# Fitting a minibinder to a ribonuclease P protein

This site on the ribonuclease P protein component from an Elusimicrobiota bacterium poses a problem of mixed chemistry. Aliphatic and aromatic side chains lie among lysines, hydroxyl groups and an aspartate. A binder has to cover the nonpolar surface while compensating any polar group that it strips of water.

The target sequence: MDNSNVVKNLSFGKFTFRKYERINKKKEIDAVITNGKKFFEHGLLVYILKTNRNYSRIAILVSSKVEKSAVIRNKFKRRIREIFRLNKHKIKFPVDIVVIATKLSVKQKYDFLEKSFIKILDKNRLLNQ

The starting design, a 94-residue minibinder: SPDSGFSLITRLAIASAMLDQAIDAALAGEKTLEEKAAAQVKENFGDYTKEEMELVLQAAEMLLANSGDFSDDQVEALKKIIKIIKKTIEKMSQ

Folding the sequences together gives this model.
């Protein structure tokens, strides 16, 4: 891979969302919950753990106790993934993030969820700007 | 079941999230804290089994033990929520 390809891939990767950016293993999710810092903003509970990776990762948890409709749970997950995808480049250093929905957040509009997510990052001093 | 893959730690974290929401909701508005705490337990956990309520109690007690970042009002709301959860579990045992 030449240098122009590497630069292009880094620029292109700014707004992508790849499988390796997902936290899929139970023990890794548990590690973020156990060792990470806990933040709660407008019904959005977020655990954040600094890592040594070169990229951030996310897991999004929506219990059927919070919302019984799979359609609504999946919509929330898609909205949070989109928020992460578009804003991960603003994150100062690589983190593992676990987002947990509540009844207050699970049906919220995209803009409200985005502001809450960004506010958590800002309060945690994770934003570059 | 969408929840069948959740570890115990994850289930406690989900319960903790619902409790955080319940605490803030119980502090809002003009009704007494007792009335709002009871309403929040019913709204968030009203269809739980005894076993599920015992997990919620565990999460609530852990949250109380780690409440250094909570205001005095939030701690008081959590204590009232815990009391209601304990009464609910006791009624389920009868």
């Amino acid at each position: 891979m030449d240098n122009s390809n590497v630069v292009k891939n880094l620029s292109f990767g700014k707004f992508t969302f790849r499988k390796y950016e997902r936290i899929n293993k139970k023990k890794e999710i548990d590690a973020v919950i156990t060792n990470g810092k806990k933040f709660f903003e407008h019904g959005l509970l977020v655990y954040i753990l600094k890592t040594n990776r070169n990229y951030s990762r996310i897991a999004i948890l929506v219990s059927s106790k919070v919302e019984k409709s799979a359609v609504i749970r999946n919509k929330f997950k898609r909205r949070i993934r989109e928020i992460f995808r578009l804003n991960k480049h603003k994150i100062k250093f690589p983190v593992d993030i676990v987002v947990i929905a509540t009844k207050l957040s699970v049906k919220q509009k995209y803009d409200f969820l985005e502001k809450s997510f960004i506010k958590i990052l800002d309060k945690n001093r994770l934003l570059n700007q | 079941s969408p929840d069948s893959g959740f570890s115990l730690i994850t289930r406690l974290a989900i319960a903790s999230a619902m409790l955080d929401q319940a605490i803030d909701a119980a502090l809002a508005g003009e009704k007494t804290l007792e009335e709002k705490a009871a309403a929040q337990v019913k709204e968030n956990f009203g269809d739980y089994t005894k076993e599920e309520m015992e997990l919620v109690l565990q999460a609530a007690e852990m949250l109380l033990a780690n409440s250094g970042d909570f205001s005095d009002d939030q701690v008081e709301a959590l204590k009232k929520i815990i009391k209601i959860i304990k009464k609910t579990i006791e009624k389920m045992s009868q």

All structures and changes in binding described here were computed, not measured. Each trial made one or two substitutions in the running best, which at first was the starting design. Substitutions always refer to the binder.

## Trial 1: A13D and E43D

In silico, the A13D/E43D variant's affinity declined steeply relative to the running best. Binder A13, in helix 1, had rested against target I33 and Y47, while the backbone of binder E43, in helix 2, had hydrogen-bonded to target K103. The variant could not be placed reliably. Burying a carboxylate at position 13 was a plausible cause, but the substitutions were not tested separately. Neither was kept.

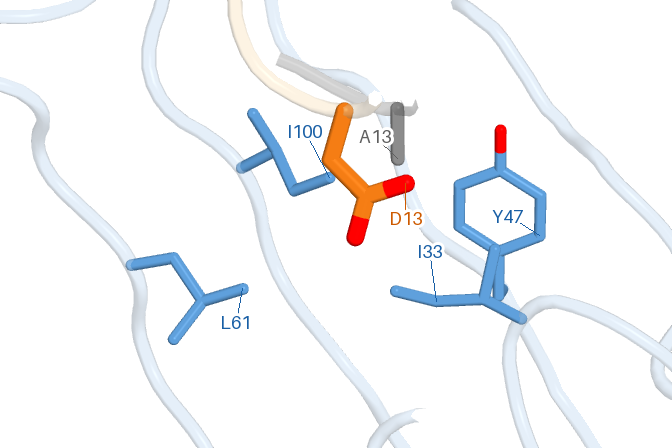
A13D, overlaid on the earlier design's pose, with the old side chain gray, the new one orange, and target I33, Y47, L61 and I100 blue. The close-ups each come from a single predicted structure, whose polar contacts are dashed; the discussion ignores those that don't recur across predictions.

## Trial 2: I9R

For the I9R variant, predicted affinity stayed about level with the running best. In helix 1, the arginine lay against target D30 and I33, as the isoleucine had, and added a hydrogen bond to target T34. The cost of desolvating and ordering a long, charged side chain may have offset that bond. Isoleucine stayed.

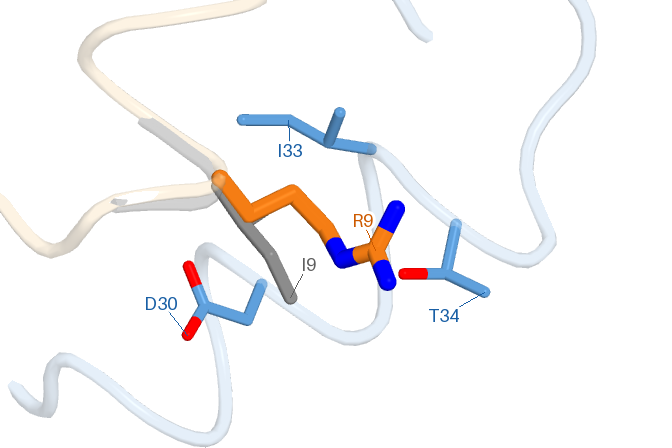
I9R beside target D30, I33 and T34.

## Trial 3: L63D

With L63D, the binder was predicted to underperform the running best. Binder L63, in helix 3, had only grazed target K38, and no dependable pose emerged for the variant. So slight a contact did not explain the loss, though aspartate may have destabilized the binder's own helix or packing. The substitution was dropped.

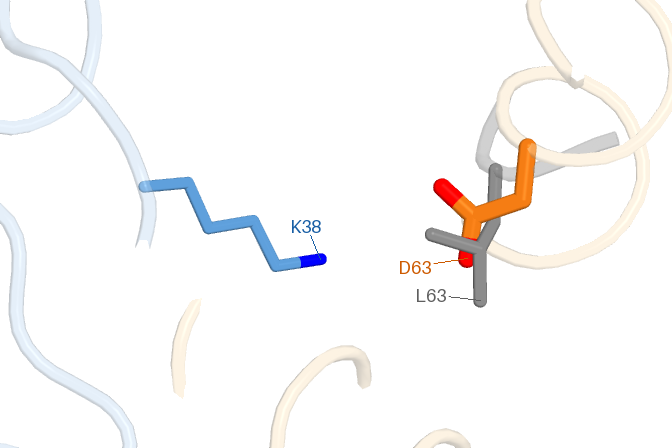
L63D, overlaid on the earlier design's pose, near target K38.

## Trial 4: D3K and A17V

The D3K/A17V variant's modelled binding was weaker than that of the running best. Binder D3, in the opening loop, had hydrogen-bonded to target S63 and S64, including the latter's backbone, and binder A17, in helix 1, had touched target L45. The new arrangement was uncertain. Lysine could have broken the hydrogen bonds, or valine could have crowded a close fit. Neither was carried forward.

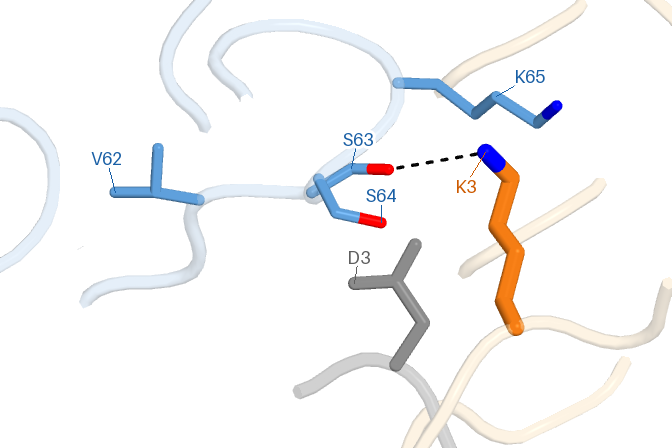
D3K with target V62, S63, S64 and K65.

## Trial 5: G5D

According to the prediction, the G5D variant bound about as well as the running best. This loop position hydrogen-bonded to target K26 through its backbone both before and after. The added carboxylate formed no salt bridge, a reminder that neighboring opposite charges need not pair. Glycine was retained.

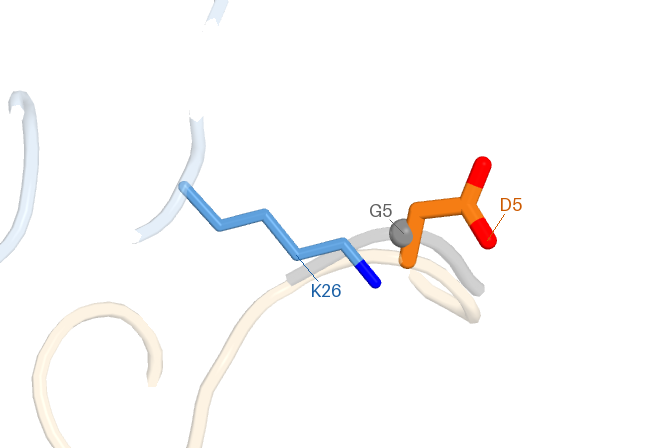
G5D beside target K26.

## Trial 6: I9L

In silico, the I9L variant's affinity was on par with the running best. Leucine met the same target residues as isoleucine, D30 and I33, suggesting that this contact did not depend on exactly where the side chain branched. The running best was unchanged.

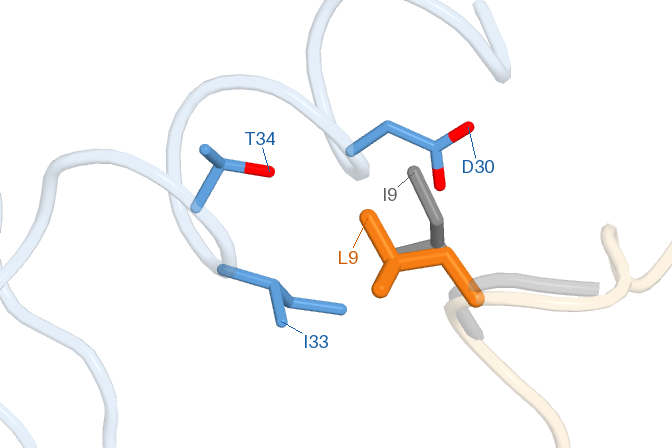
I9L with target D30, I33 and T34.

## Trial 7: N44D and L63F

For the N44D/L63F variant, predicted affinity fell relative to the running best. Binder N44, in helix 2, had only brushed target K103, and binder L63 had been similarly marginal at target K38. With no trustworthy pose for the variant, the contacts left the decline unexplained. Both substitutions were discarded.

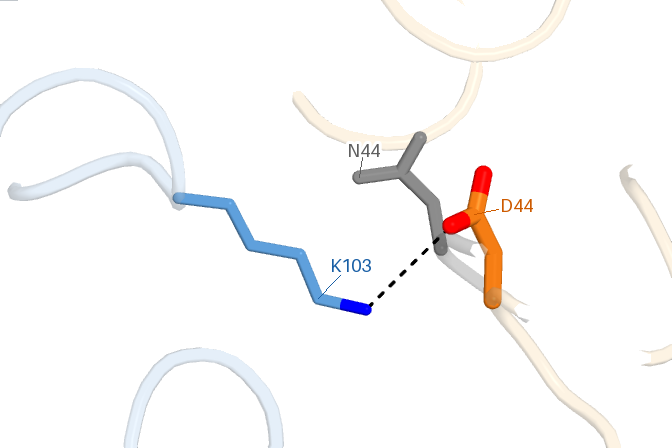
N44D near target K103.

## Trial 8: S7P and E52I

Carrying S7P and E52I, the binder was predicted to underperform the running best by a wide margin. Binder S7, in the opening loop, had hydrogen-bonded to target D30, and binder E52, in helix 3, had formed a salt bridge with target K65. The variant's placement was unresolved, but neither new side chain could supply those polar interactions. Their separate costs were unknown, and neither was kept.

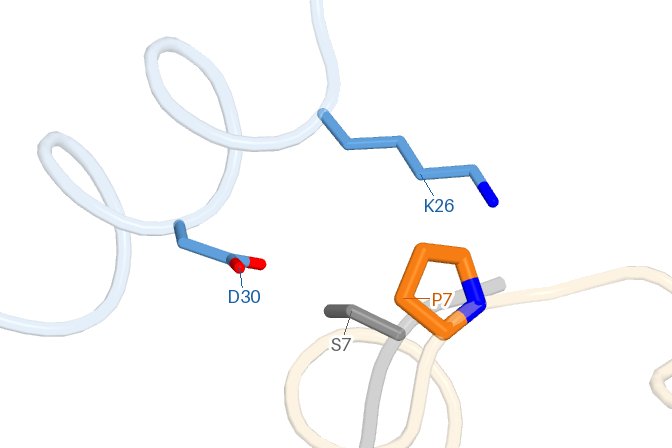
S7P, overlaid on the earlier design's pose, with target K26 and D30.

## Trial 9: I9P and L63V

The I9P/L63V variant's computed binding was weaker than that of the running best. Binder I9 had lain against target D30 and I33, with binder L63 at the fringe of target K38, and the new contacts could not be established. Proline lacks a backbone amide hydrogen and may have distorted helix 1, although valine in helix 3 could also have contributed. The pair was dropped.

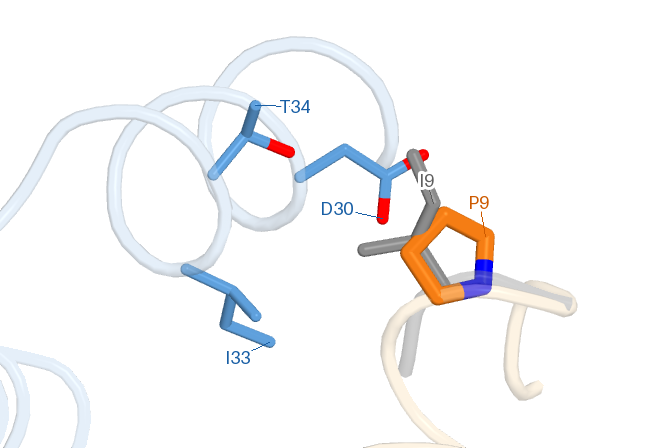
I9P beside target D30, I33 and T34.

## Trial 10: G5D and Y48A

According to the prediction, the G5D/Y48A variant bound much like the running best. Binder D5 preserved the backbone hydrogen bond to target K26. Shortening binder Y48, in a loop, removed its contact with target K65, and binder F6 also lost contact with target S63. Since G5D alone had been neutral, these contacts seemed to contribute little. Neither substitution was adopted.

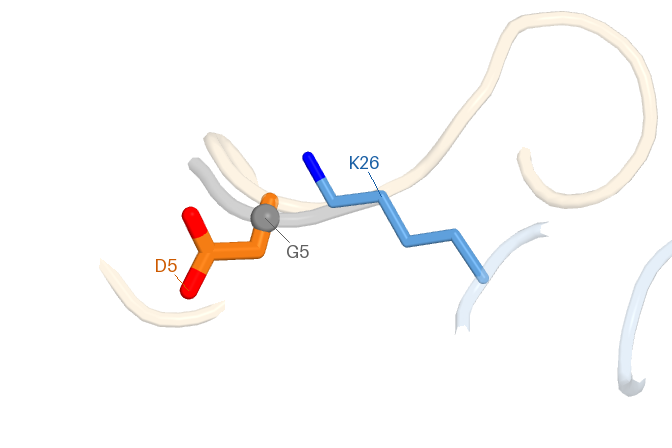
G5D with target K26.

## Trial 11: N44Q and E52Y

In silico, the N44Q/E52Y variant's affinity declined relative to the running best. Binder N44 had scarcely reached target K103, whereas binder E52 had paired with the charge of target K65. Losing that salt bridge seemed the likelier cause, though the variant had no reliable pose and E52Y was not tested alone. Both were set aside.

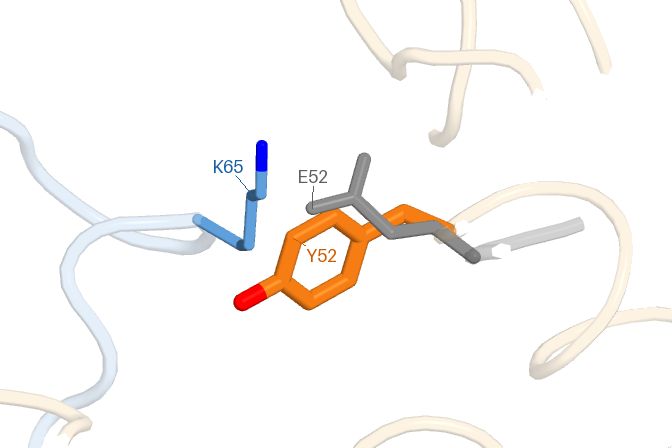
E52Y near target K65.

## Trial 12: I9H

For the I9H variant, predicted affinity fell below that of the running best. Isoleucine had covered target D30 and I33, but the histidine's contacts were uncertain. Because arginine and leucine had been tolerated, neither size nor polarity alone explained the result; the rigid ring may have fitted poorly. Histidine was not kept.

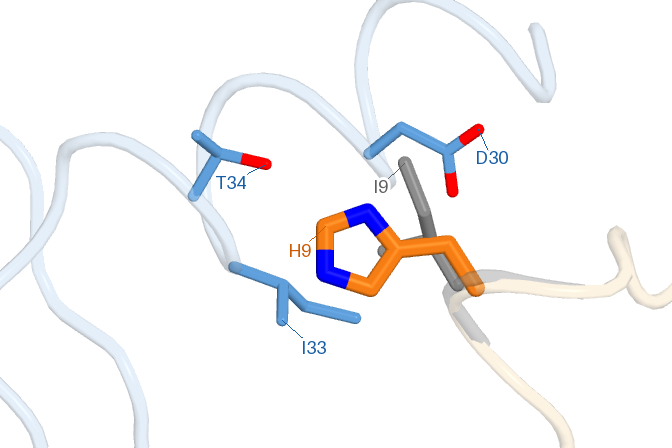
I9H with target D30, I33 and T34.

## Trial 13: I14A

With I14A, the binder was predicted to underperform the running best. Binder I14, in helix 1, had pressed against target S63, and the variant could not be positioned with confidence. Trimming the side chain to a methyl group probably removed useful packing, so isoleucine remained.

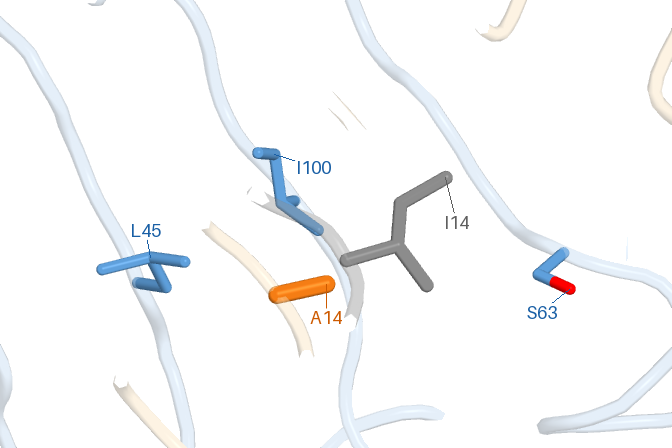
I14A among target L45, S63 and I100.

## Trial 14: K80I

The K80I variant's modelled binding was on par with that of the running best. Neither lysine nor isoleucine at this helix 4 position made a persistent contact with the target, which probably explained the indifference. Lysine stayed.

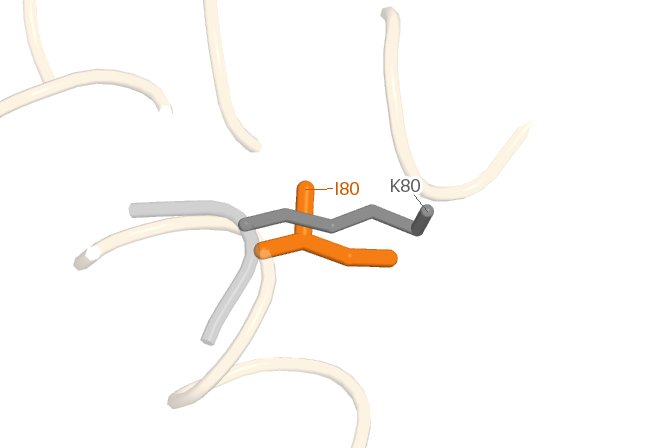
K80I, with no target residue close enough to be drawn.

## Trial 15: S7A

According to the prediction, the S7A variant bound worse than the running best. Alanine lacked the hydroxyl through which binder S7 had hydrogen-bonded to target D30. Although the resulting pose was uncertain, this small, isolated change suggested that the bond mattered, consistent with trial 8. Serine was retained.

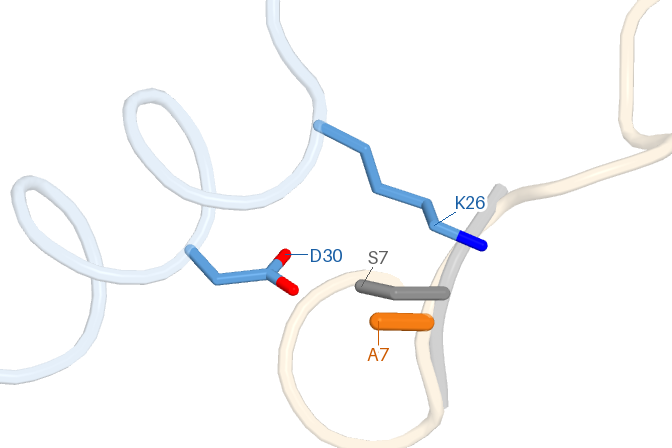
S7A near target K26 and D30.

## Trial 16: F6R and I9T

In silico, the F6R/I9T variant's affinity improved over the running best. In the opening loop, binder F6 had leaned on target L61 and S63, whereas arginine only skimmed target L61, V62 and S63. Threonine at binder position 9 maintained the contacts with target D30 and I33. These contacts did not explain the gain, and neither substitution could be credited alone. Both were carried forward in the new running best.

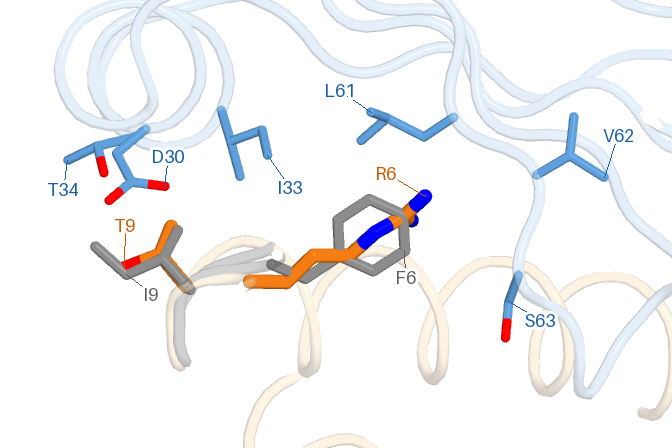
I9T and F6R with target D30, I33, T34, L61, V62 and S63.

## Trial 17: D20L

For the D20L variant, predicted affinity rose far above that of the running best. Binder D20, in helix 1, had formed a salt bridge with target K38 while lying against target F40. Leucine gave up the salt bridge, stayed against F40 and also reached target L45. Elsewhere, binder Q21 gained packing against target K103, and binder S16 lost its hydrogen bond to target K38.

Covering the nonpolar patch was probably worth more than both polar links to the lysine, since exposed charges and hydroxyls are already well satisfied by water. D20L joined F6R and I9T in the running best.

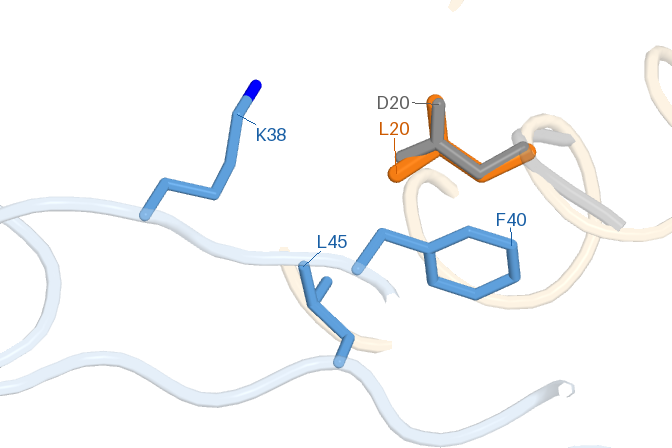
D20L beside target K38, F40 and L45.

## Trial 18: Q21H and N44Q

With Q21H and N44Q, the binder was predicted to perform like the running best. In helix 1, histidine preserved the packing of binder Q21 against target T102, K103 and L104, but lost its hydrogen bonds to T102 and to the backbone of the other two. Binder position 44 still only grazed target K103. Packing may have mattered more here than hydrogen bonding, unless the substitutions offset each other. Neither was kept.

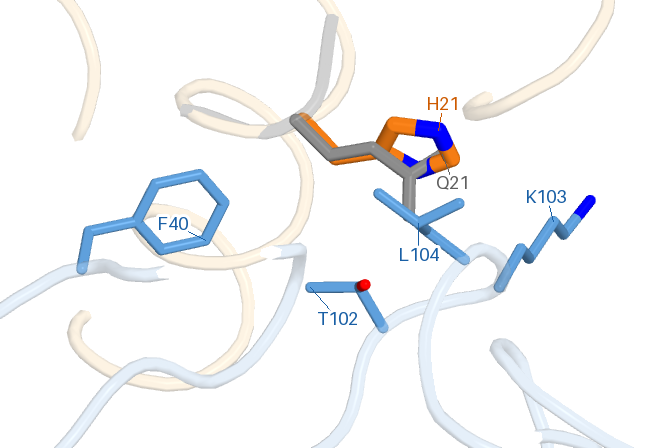
Q21H with target F40, T102, K103 and L104.

## Trial 19: A13E

The A13E variant's computed binding was weaker than that of the running best. Glutamate retained alanine's contacts with target I33 and Y47 and added a hydrogen bond to Y47, but binder L20 lost contact with target L45. The new bond apparently could not repay the cost of a larger, charged group on this mostly nonpolar surface, a reading that also fitted A13D in trial 1. Alanine stayed.

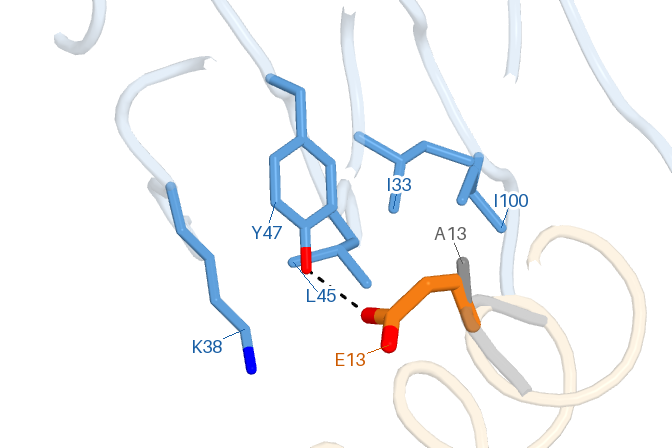
A13E among target I33, K38, L45, Y47 and I100.

## The final design

The best design overall came from trial 17 and carried F6R, I9T and D20L. It was predicted to bind far better than the starting design, and its interface was modelled with confidence.

Its sequence: SPDSGRSLTTRLAIASAMLLQAIDAALAGEKTLEEKAAAQVKENFGDYTKEEMELVLQAAEMLLANSGDFSDDQVEALKKIIKIIKKTIEKMSQ

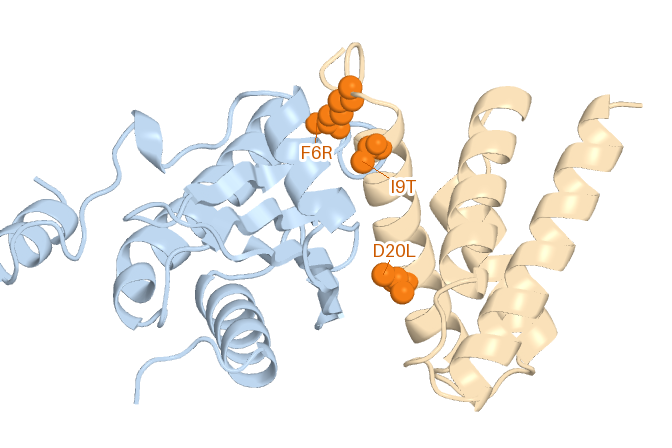
The whole final complex, with the target pale blue, the binder pale orange, and the side chains changed by F6R, I9T and D20L as orange spheres.

## What this target wants from a binder

The predictions favored a nonpolar face along binder helix 1. The clearest preference was for leucine over aspartate at position 20, against target F40 and L45. Position 13 favored a small, uncharged side chain against target I33 and Y47, and position 14 favored isoleucine's bulk over alanine. Alanine remained at position 17, though its only alternative was tested in a pair. Position 21 accepted glutamine or, alongside N44Q, histidine. Position 9 tolerated isoleucine, leucine and arginine, and threonine there was favored together with arginine at position 6.

Around that face, the predictions favored keeping selected polar partners, most clearly the hydroxyl of binder S7 for target D30. Paired substitutions gave weaker support for acidic side chains at binder position 3, facing target S63 and S64, and at position 52, facing target K65.

They disfavored acids at binder position 13, histidine at 9 and aspartate at 63. Every other variant that replaced binder L63, or that put proline at 7 or 9, also lost predicted affinity, though each carried two substitutions. An added hydrogen bond did not by itself improve predicted binding, and the largest gain came from matching a nonpolar side chain to a nonpolar patch.